# Engineering an antibody Fv against a YlxM family protein

The target was a YlxM family DNA-binding protein from Marinicrinis, possibly a single domain of it. The site comprised several helical segments and adjoining loops, bearing charged, polar and hydrophobic side chains.

Target sequence: MDALDKVTRINMLIDVYAPLLTDKQRAVLLYYYQDNYSLGEISDLVKTSRQAVFEHIKRAEQSLEDVEDKLGLLRKDESRRDTLQAMEHLLQDKHPETMALLAPYFRKLEQS

Starting Fv: VH: QVQLQQSGPELVRPGVSVKISCKGSGYTFKNFRMHWVKQSHAESLEWIGVINPKRGKTNYNQKFKDKATMTVDISSSTAYLELARLTSEDSAIYYCARDGRGIDTMAYWGQGTLVTVSS VL: DIVMTQTPKFLLVSAGDKVTITCKASQSVFQFLTWYQQKPGQSPKLLIYYATDRFTGVPDRFTGSGYGTDFTFTISTVQAEDLAVYFCQQSNDDDWTFGGGTKVEIK

Backbone model:
């Protein structure tokens, strides 16, 4: 997986599994992947070495991948969203008044 | 298909400034840092610095902090390198390179911009 | 600044030979060591990151090893298209530095 695909994937895993991360794990991952902090900048913020920050990030990434391997919530969420989006598109094209009535339910299913 | 397209060659006289551009495509521009690298000859690469488009933060190699200014325009997905008060020692090829954040290196490189300073 | 000393500066080899390039850091960079290939007239291309990991699409003949201060880059069976300058680069601190390059020519 190249670097672009990895950043996208890790951000999705963070979104799905945030409750399973410690506050420290989540903060370090968000600094690195969402705010584009360097390892050096993070090491200054959390008062540890650059190598320790790197190892914390790699352990957190592996934990997210291990949980996704076992639970598959990201994979299932993407499959559900794709199916709902196809249903919405079909209804909007053929029966837009019915789509308007069903829209809250589609939104609710996307959140589940 | 990450692509970094740089502006064309510059032939300039000593003492002026030049501003070269690097347009990124095939990715979300603001989510990755952009590096600049100077190549004065085939066996000499020097890291100029890095800019974080999302935070606007720059970090310069101490050697270049009075020579180079890095900026970005997120709306056009373009990074810029401005080189001030050019001398013959500034003649080089200048590369932009996108951060490989998940692998902490310069993973994707532009084609380079030749800057020639002549009297 | 961390000084990266790269040896040798030049290699003339035959196709099929093994190429070995070394890179020594003035202080530990742990695994934060990268190898680039720059073919004539081209921009640098990432080959190896974290001292040992091949980037996507890089052939198996390119390998890296080392940790700390002493690093080695190897081309197991050099091919004609491997004619290039090879660079190491550290990213352990905020000021990234390159080795002086190794020009590999195929006779």
């Amino acid at each position: 997986m190249d670097a672009l695909d990895k950043v996208t994937r890790i951000n999705m895993l963070i979104d799905v599994y945030a409750p399973l991360l410690t506050d420290k794990q989540r903060a370090v991952l968000l600094y690195y992947y969402q705010d584009n902090y360097s390892l050096g900048e993070i090491s200054d913020l959390v008062k540890t070495s650059r190598q320790a920050v790197f190892e914390h990030i790699k352990r957190a990434e592996q934990s997210l991948e291990d949980v996704e391997d076992k639970l598959g919530l990201l994979r299932k969420d993407e499959s559900r969203r794709d199916t709902l989006q196809a249903m919405e598109h079909l209804l909007q094209d053929k029966h837009p008044e019915t789509m308007a009535l069903l829209a809250p339910y589609f939104r609710k299913l996307e959140q589940s | 298909q990450v692509q970094l397209q740089q502006s064309g060659p510059e032939l300039v006289r000593p003492g002026v400034s030049v501003k070269i551009s690097c347009k990124g495509s095939g990715y979300t521009f603001k989510n990755f840092r952009m590096h600049w690298v100077k190549q004065s000859h085939a066996e000499s690469l020097e890291w100029i610095g890095v800019i974080n488009p999302k935070r606007g933060k720059t970090n310069y190699n101490q050697k270049f902090k009075d020579k180079a200014t890095m900026t970005v325009d997120i709306s056009s997905s373009t990074a810029y390198l401005e080189l001030a008060r050019l001398t013959s020692e500034d003649s080089a090829i200048y590369y932009c390179a996108r951060d490989g954040r998940g692998i902490d290196t310069m993973a994707y490189w532009g084609q380079g911009t030749l800057v020639t300073v002549s009297s | 600044d961390i000084v990266m000393t790269q040896t040798p500066k030049f290699l003339l080899v035959s196709a099929g030979d093994k190429v070995t390039i070394t890179c020594k850091a003035s202080q530990s960079v742990f695994q934060f060591l990268t190898w680039y290939q720059q073919k004539p007239g081209q921009s640098p291309k990432l080959l190896i990151y974290y001292a040992t990991d091949r980037f996507t699409g890089v052939p198996d003949r390119f390998t890296g090893s080392g940790y700390g201060t002493d690093f080695t880059f190897t081309i197991s069976t050099v091919q004609a298209e491997d004619l290039a300058v090879y660079f190491c680069q550290q990213s352990n601190d905020d000021d990234w530095t390159f080795g002086g390059g190794t020009k590999v020519e195929i006779k």

All structures and outcomes here were predicted, and none rests on a binding measurement. The prefixes H: and L: mark the binder's heavy and light chains, each numbered sequentially; unprefixed residues belong to the target. Every candidate was compared with the parent sequence, the best design so far.

## Candidate 1

With H:Arg101 to Tyr and H:Gly102 to Trp, the modelled complex seemed about as tightly bound. In CDR-H3, the tryptophan took over the arginine's packing against Tyr32, Tyr33 and Asn36, while the new tyrosine met Leu4. One large side chain apparently stood in for another, and the parent sequence was retained.

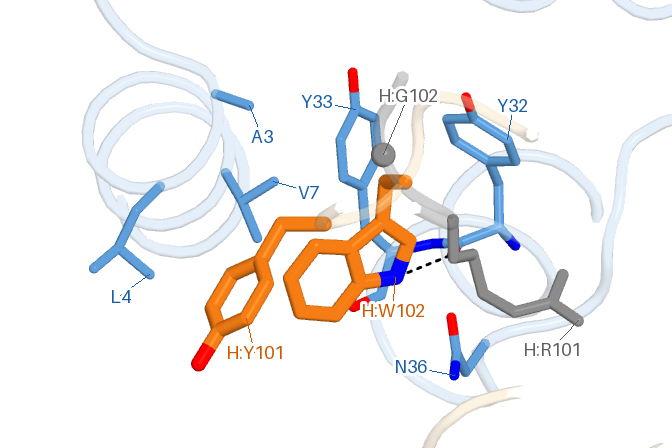
H:Arg101 to Tyr and H:Gly102 to Trp overlaid near Leu4, Tyr32, Tyr33 and Asn36, with old side chains gray, new ones orange and target residues blue. These views use one predicted model apiece and draw its polar contacts as dashes; the text counts only contacts that most of the models share.

## Candidate 2

Had the binder taken on H:Tyr27 to Arg, H:Arg98 to Lys and L:Ser91 to Tyr, the predicted result would have been little change in binding. Position H:27 lost its packing against Leu4, H:98 lost only marginal contacts, and the L:Tyr91 backbone gained a hydrogen bond to Arg50. These effects may have cancelled, and none of the substitutions was kept.

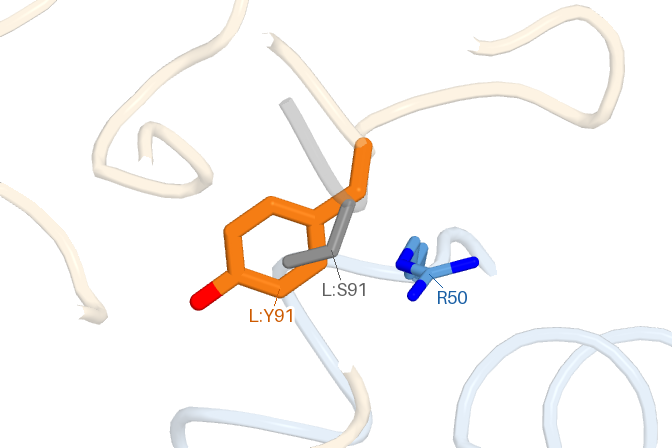
L:Ser91 to Tyr beside Arg50.

## Candidate 3

H:Arg101 to Asp and H:Asp104 to Glu improved predicted binding. H:Asp101 left the arginine's site to lie along Ala3 through Lys6, hydrogen bonding to the backbone of Lys6 and Val7. Where aspartate had only grazed the target, the longer H:Glu104 reached the Leu39 backbone and rested against Tyr32, Ser38 and Leu39. Carboxylates readily accept hydrogen bonds from backbone amides, so either substitution could have helped. Both entered the parent sequence.

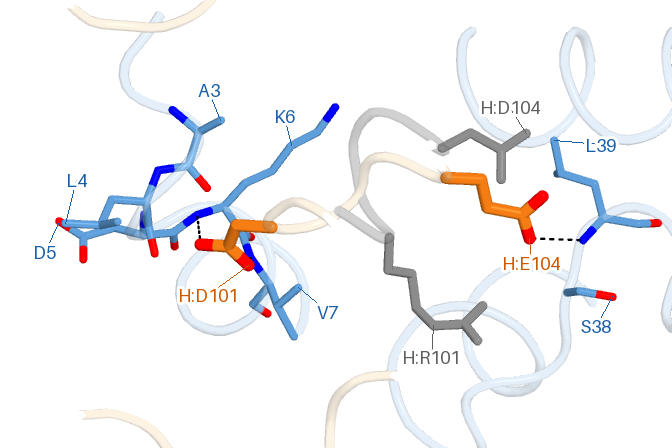
H:Arg101 to Asp and H:Asp104 to Glu overlaid near Lys6, Val7, Ser38 and Leu39.

## Candidate 4

With H:Asn52 to Trp, L:Phe30 to Met and L:Tyr50 to Phe, the modelled complex seemed far more loosely bound. The tryptophan still bonded to the Asn36 backbone and L:Phe50 still met Phe54, although methionine largely relinquished Gln51. These modest changes did not explain so large a loss. The candidate was discarded.

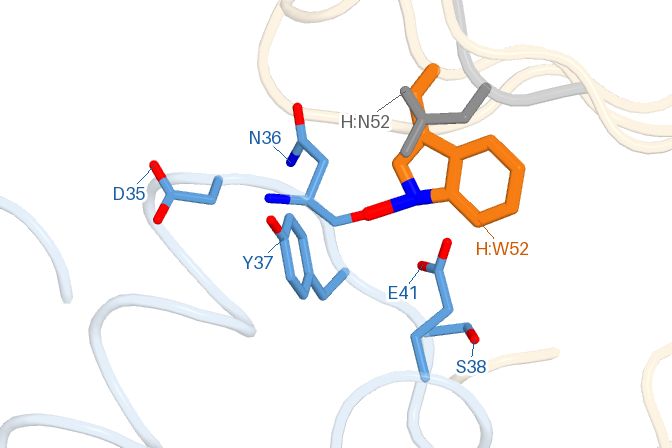
H:Asn52 to Trp near Asp35, Asn36 and Tyr37.

## Candidate 5

Introducing H:Pro53 to Ala, H:Gly102 to Pro and L:Asp93 to Ser gave a predicted improvement in binding. None of the new residues engaged the target appreciably, and the glycine's backbone bond to Tyr32 disappeared, but CDR-H1 gained contacts with Asp5 and Val7. Because proline restricts the backbone, a change in loop shape was a plausible cause. All three were carried forward.

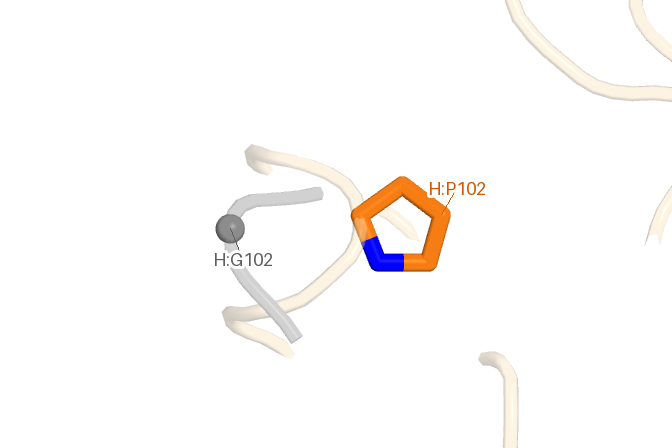
H:Gly102 to Pro, with the old binder laid onto the new pose.

## Candidate 6

H:Lys57 to Trp and H:Gly100 to Ile greatly weakened predicted binding. Tryptophan traded a salt bridge with Glu41 for packing against Tyr37 and Glu41, and isoleucine lost the glycine's backbone bond to Tyr32. The binder shifted and shed its new CDR-H1 contacts, perhaps to accommodate the added bulk. Neither was kept.

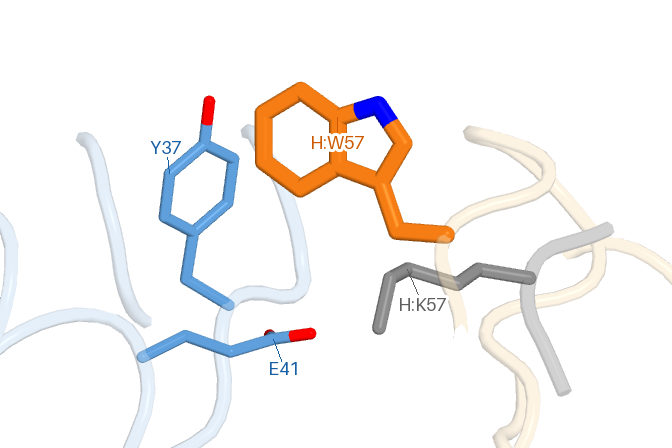
H:Lys57 to Trp beside Tyr37 and Glu41.

## Candidate 7

With H:Asn31 to Lys and H:Phe32 to Pro, the modelled complex appeared much less tightly bound. The asparagine had hydrogen bonded to Thr8 and touched Val7, while the phenylalanine had covered Asp5 and Val7. Their replacements offered only backbone bonding from H:Lys31 to Asn36, apparently poor compensation. The parent sequence stood.

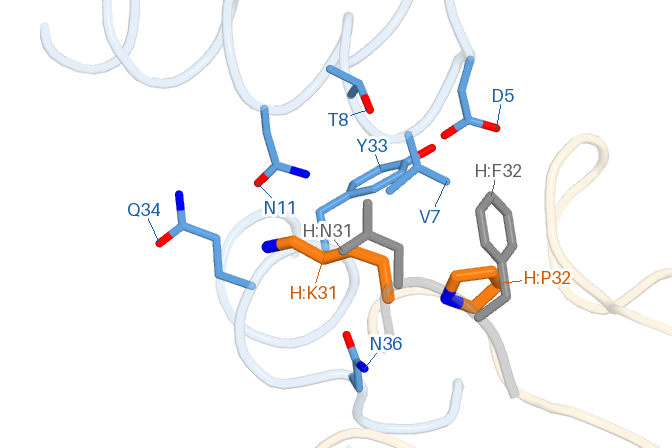
H:Asn31 to Lys and H:Phe32 to Pro near Asp5, Val7, Thr8 and Asn36.

## Candidate 8

Had the binder adopted H:Phe32 to Glu and H:Glu104 to Asp, the expected result would have been a large loss of binding. H:Glu32 abandoned Asp5 and Val7, an acidic and nonpolar patch ill suited to a carboxylate. The shorter H:Asp104 still reached the Leu39 backbone but lost the glutamate's salt bridge with Arg50. The binder moved, and the candidate was rejected.

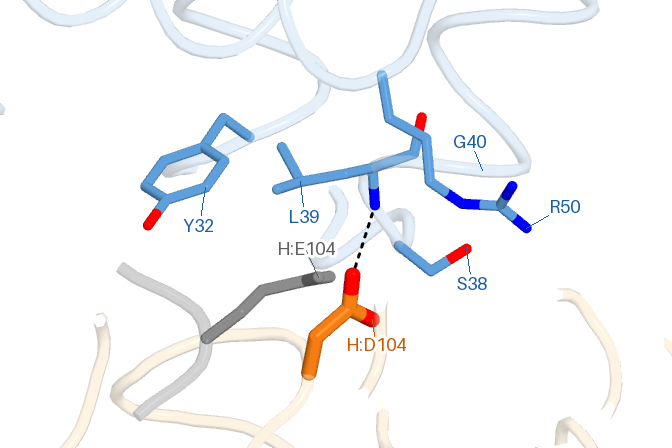
H:Glu104 to Asp near Tyr32, Ser38, Leu39 and Arg50.

## Candidate 9

H:Gly56 to Leu, H:Pro102 to His and L:Phe30 to Tyr weakened computed binding. Unlike proline, histidine engaged Val7, Tyr32, Tyr33 and Asn36; the new tyrosine settled against Gln51, and leucine found no partner. However, CDR-H1 lost contacts with Asp5 and Val7, which may have outweighed the gains. The parent sequence was unchanged.

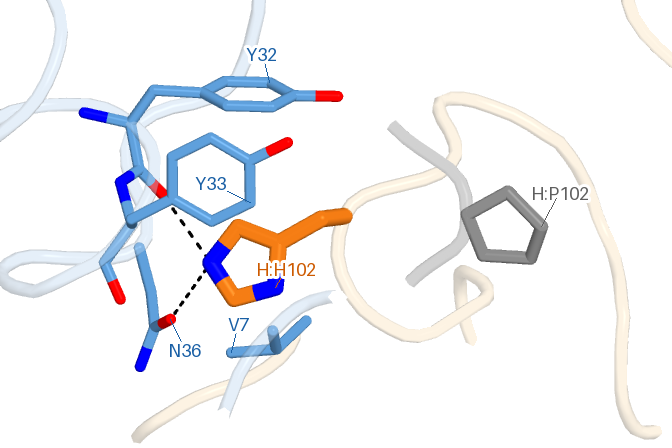
H:Pro102 to His overlaid near Val7, Tyr32, Tyr33 and Asn36.

## Candidate 10

With H:Arg33 to His and L:Asn92 to Trp, the predicted complex seemed far more loosely bound. Histidine added hydrogen bonds to Asn36 and tryptophan lay against Arg50 and Gln51, while H:Glu104 lost its backbone bond to Tyr32 and L:Phe32 left Gln51. The contacts gave no clear reason for the size of the decline, and both substitutions were dropped.

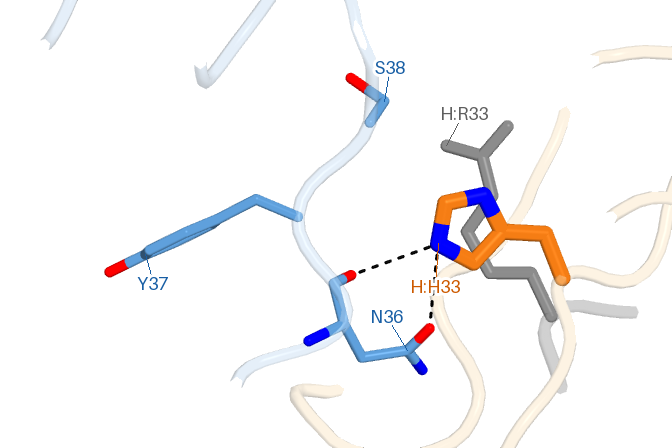
H:Arg33 to His beside Asn36, Tyr37 and Ser38.

## Candidate 11

Introducing H:Lys54 to Ile and H:Gly100 to Val gave a large predicted loss of binding. The lysine had bonded to the Gln34 backbone, and the glycine backbone to Tyr32. The candidate could not be placed reliably, so its contacts were unknown, and it was set aside. As in candidate 6, a branched residue at H:100 may have distorted the loop.

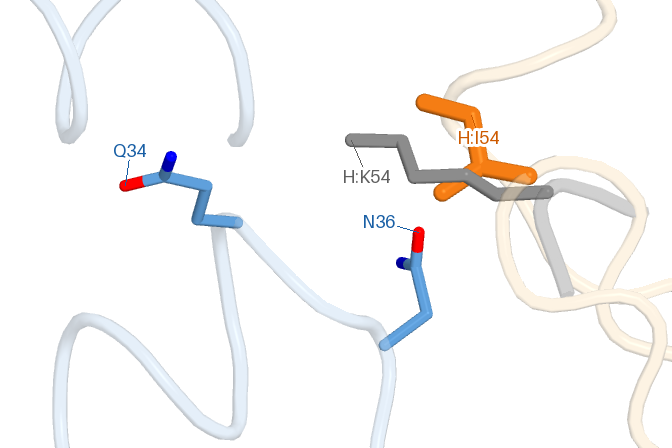
H:Lys54 to Ile laid onto the parent's pose near Gln34 and Asn36.

## Candidate 12

H:Lys30 to Thr and H:Asn52 to Pro strengthened predicted binding. Position H:30 remained peripheral, while proline gave up a hydrogen bond but stayed against Asn36. Nearby, the H:Ala53 backbone bonded to Asn36 and H:Lys54 met Asp35, although H:Arg55 lost its salt bridge with Glu41. CDR-H2 may have fitted the target loop better as a whole. Both substitutions joined the parent sequence.

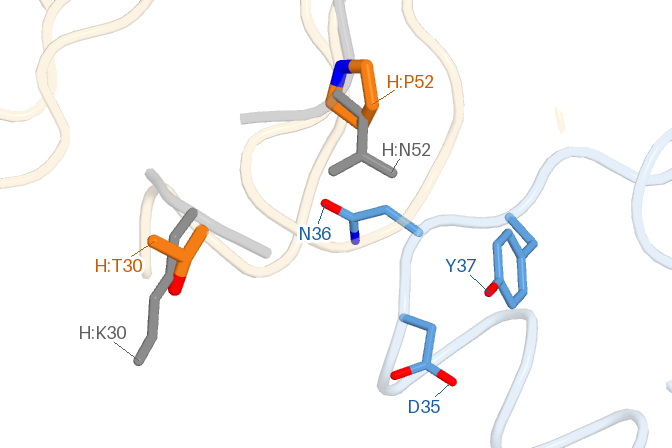
H:Asn52 to Pro and H:Lys30 to Thr near Asp35, Asn36 and Tyr37.

## Candidate 13

With H:Pro102 to Val and H:Glu104 to Leu, the modelled complex looked much more weakly bound. Position H:102 contributed little contact in either form. Leucine still touched Leu39 but lost the glutamate's bonds to Tyr32, the Leu39 backbone and Arg50, suggesting that packing could not replace polar interactions here. Neither was adopted.

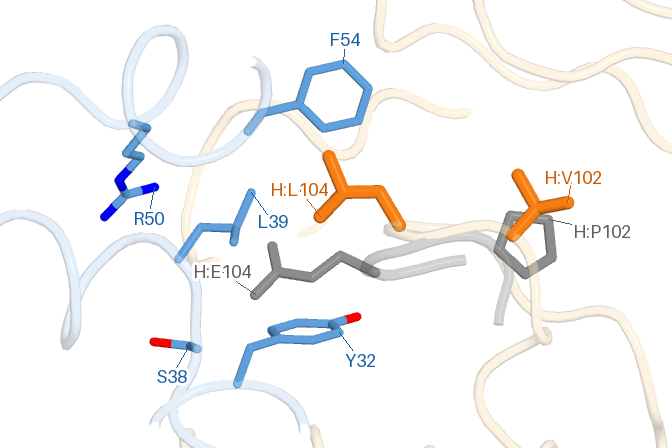
H:Glu104 to Leu and H:Pro102 to Val near Tyr32, Leu39 and Arg50.

## Candidate 14

Had the binder taken on H:Ile103 to Thr and L:Asp94 to Met, the computed result would have been a steep loss of binding. Isoleucine had nestled among Tyr32, Leu39, Phe54, Ile57 and Lys58, whereas the smaller, polar threonine met only Tyr32 and Ser38. Methionine forfeited a salt bridge with Arg50, and the binder shifted. Either loss could have been responsible, and the parent sequence was kept.

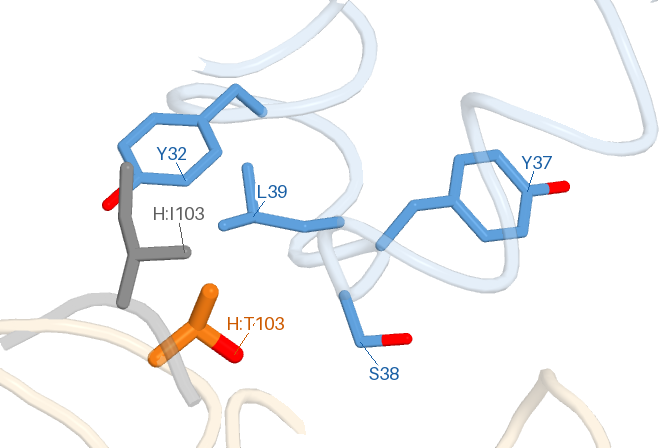
H:Ile103 to Thr overlaid near Tyr32, Ser38 and Leu39.

## Candidate 15

H:Gly56 to His and L:Phe30 to Leu had essentially no effect on predicted binding. Like glycine, histidine bonded to the Asp35 backbone, and it added packing along Asp35 through Tyr37; leucine preserved the Gln51 contact. Hydrogen bonds lost at neighboring H:Arg55 and H:Lys57 may have offset the gain. Neither was carried forward.

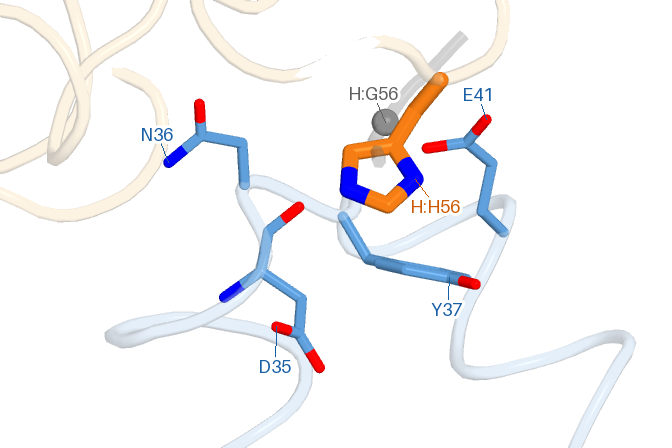
H:Gly56 to His near Asp35, Asn36, Tyr37 and Glu41.

## Candidate 16

With L:Phe30 to Ser and L:Phe32 to Met, the modelled complex seemed about as tightly bound. Methionine kept Phe54 but released Leu39, Arg50 and Gln51. Serine replaced packing against Gln51 with a hydrogen bond, and L:Gln31 bonded to Glu55, possibly compensating. The parent sequence remained in place.

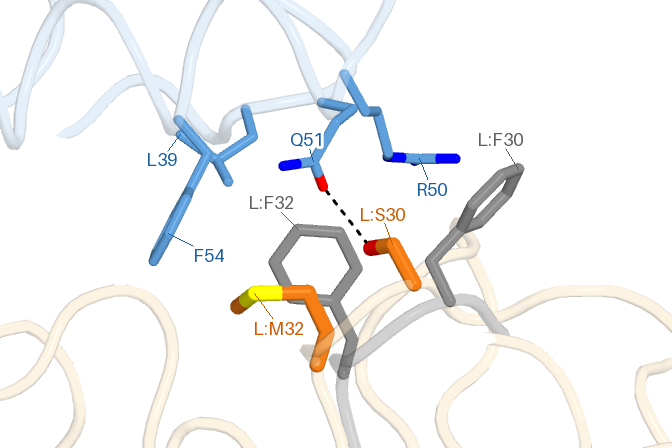
L:Phe30 to Ser and L:Phe32 to Met near Leu39, Arg50, Gln51 and Phe54.

## Candidate 17

Introducing H:Phe32 to Leu, H:Gly56 to Ser and L:Phe32 to Tyr produced a marked loss of predicted binding. Leucine held Val7 but not Asp5, serine lost the glycine's bond to Asp35, and the new tyrosine missed Leu39. CDR-H1 also lost hydrogen bonds to Asp5, hinting that the H:Phe32 ring had helped position that loop. The candidate was discarded.

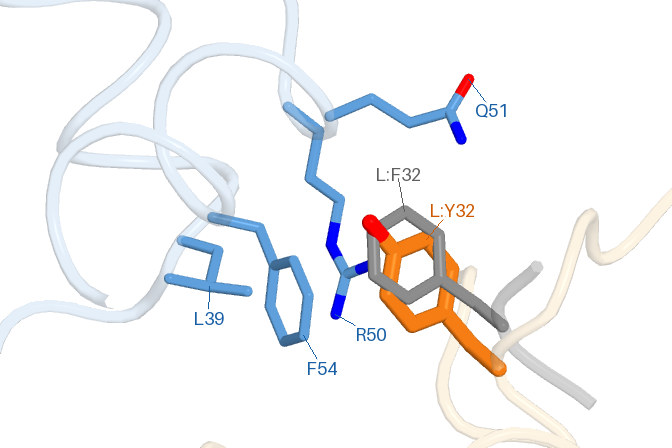
L:Phe32 to Tyr near Leu39, Arg50, Gln51 and Phe54.

## Candidate 18

H:Asp101 to Leu and H:Glu104 to Asp greatly weakened predicted binding. Leucine exchanged a salt bridge with Lys6 for packing against Val7, and H:Asp104 again lacked the bridge to Arg50. Perhaps for want of these charge pairs, the binder shifted and lost hydrogen bonds to Asp5. Neither was kept.

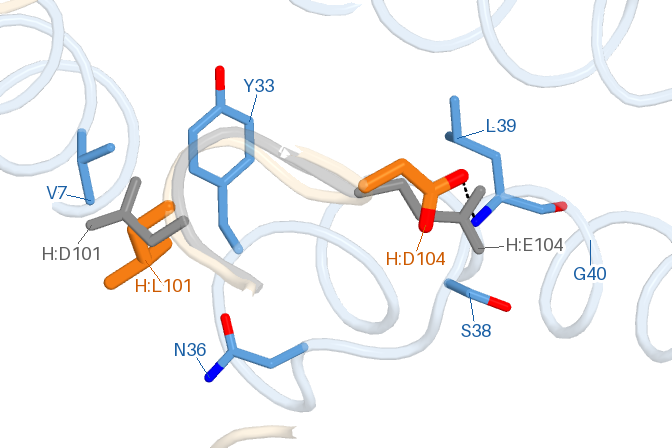
H:Asp101 to Leu and H:Glu104 to Asp overlaid near Val7, Ser38 and Leu39.

## The resulting design

Candidate 12, which also carried the substitutions of candidates 3 and 5, was the best overall. It was predicted to bind far better than the starting Fv, with moderate confidence in its interface.

Final Fv: VH: QVQLQQSGPELVRPGVSVKISCKGSGYTFTNFRMHWVKQSHAESLEWIGVIPAKRGKTNYNQKFKDKATMTVDISSSTAYLELARLTSEDSAIYYCARDGDPIETMAYWGQGTLVTVSS VL: DIVMTQTPKFLLVSAGDKVTITCKASQSVFQFLTWYQQKPGQSPKLLIYYATDRFTGVPDRFTGSGYGTDFTFTISTVQAEDLAVYFCQQSNSDDWTFGGGTKVEIK

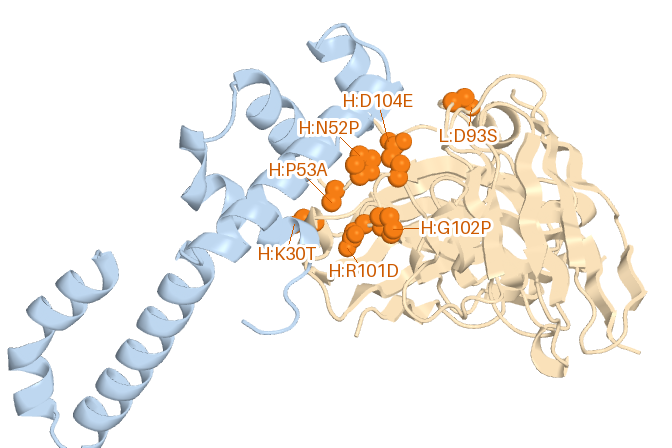
The final complex, with the target pale blue, the binder pale orange and side chains differing from the start as orange spheres.

The predictions favored a CDR-H3 with a hydrophobic center flanked by acids: H:Ile103 against Tyr32, Leu39 and Phe54, H:Asp101 paired with Lys6, and H:Glu104 long enough to reach both Arg50 and the Leu39 backbone. Around it, they favored aromatic H:Phe32 over Asp5 and Val7, polar H:Asn31 near Thr8, acidic L:Asp94 facing Arg50, and a CDR-H2 backbone bonded to Asp35 and Asn36. Prolines at H:52 and H:102 accompanied gains, possibly by shaping their loops, while L:30 tolerated leucine or serine.

The predictions disfavored candidates that put branched residues at H:Gly100, removed the H:Phe32 ring, made H:103 polar, or shortened or neutralized H:Glu104. Added bulk was no reliable route to improvement, even when it brought new contacts. Because substitutions always came in groups, each of these positional preferences remained an inference.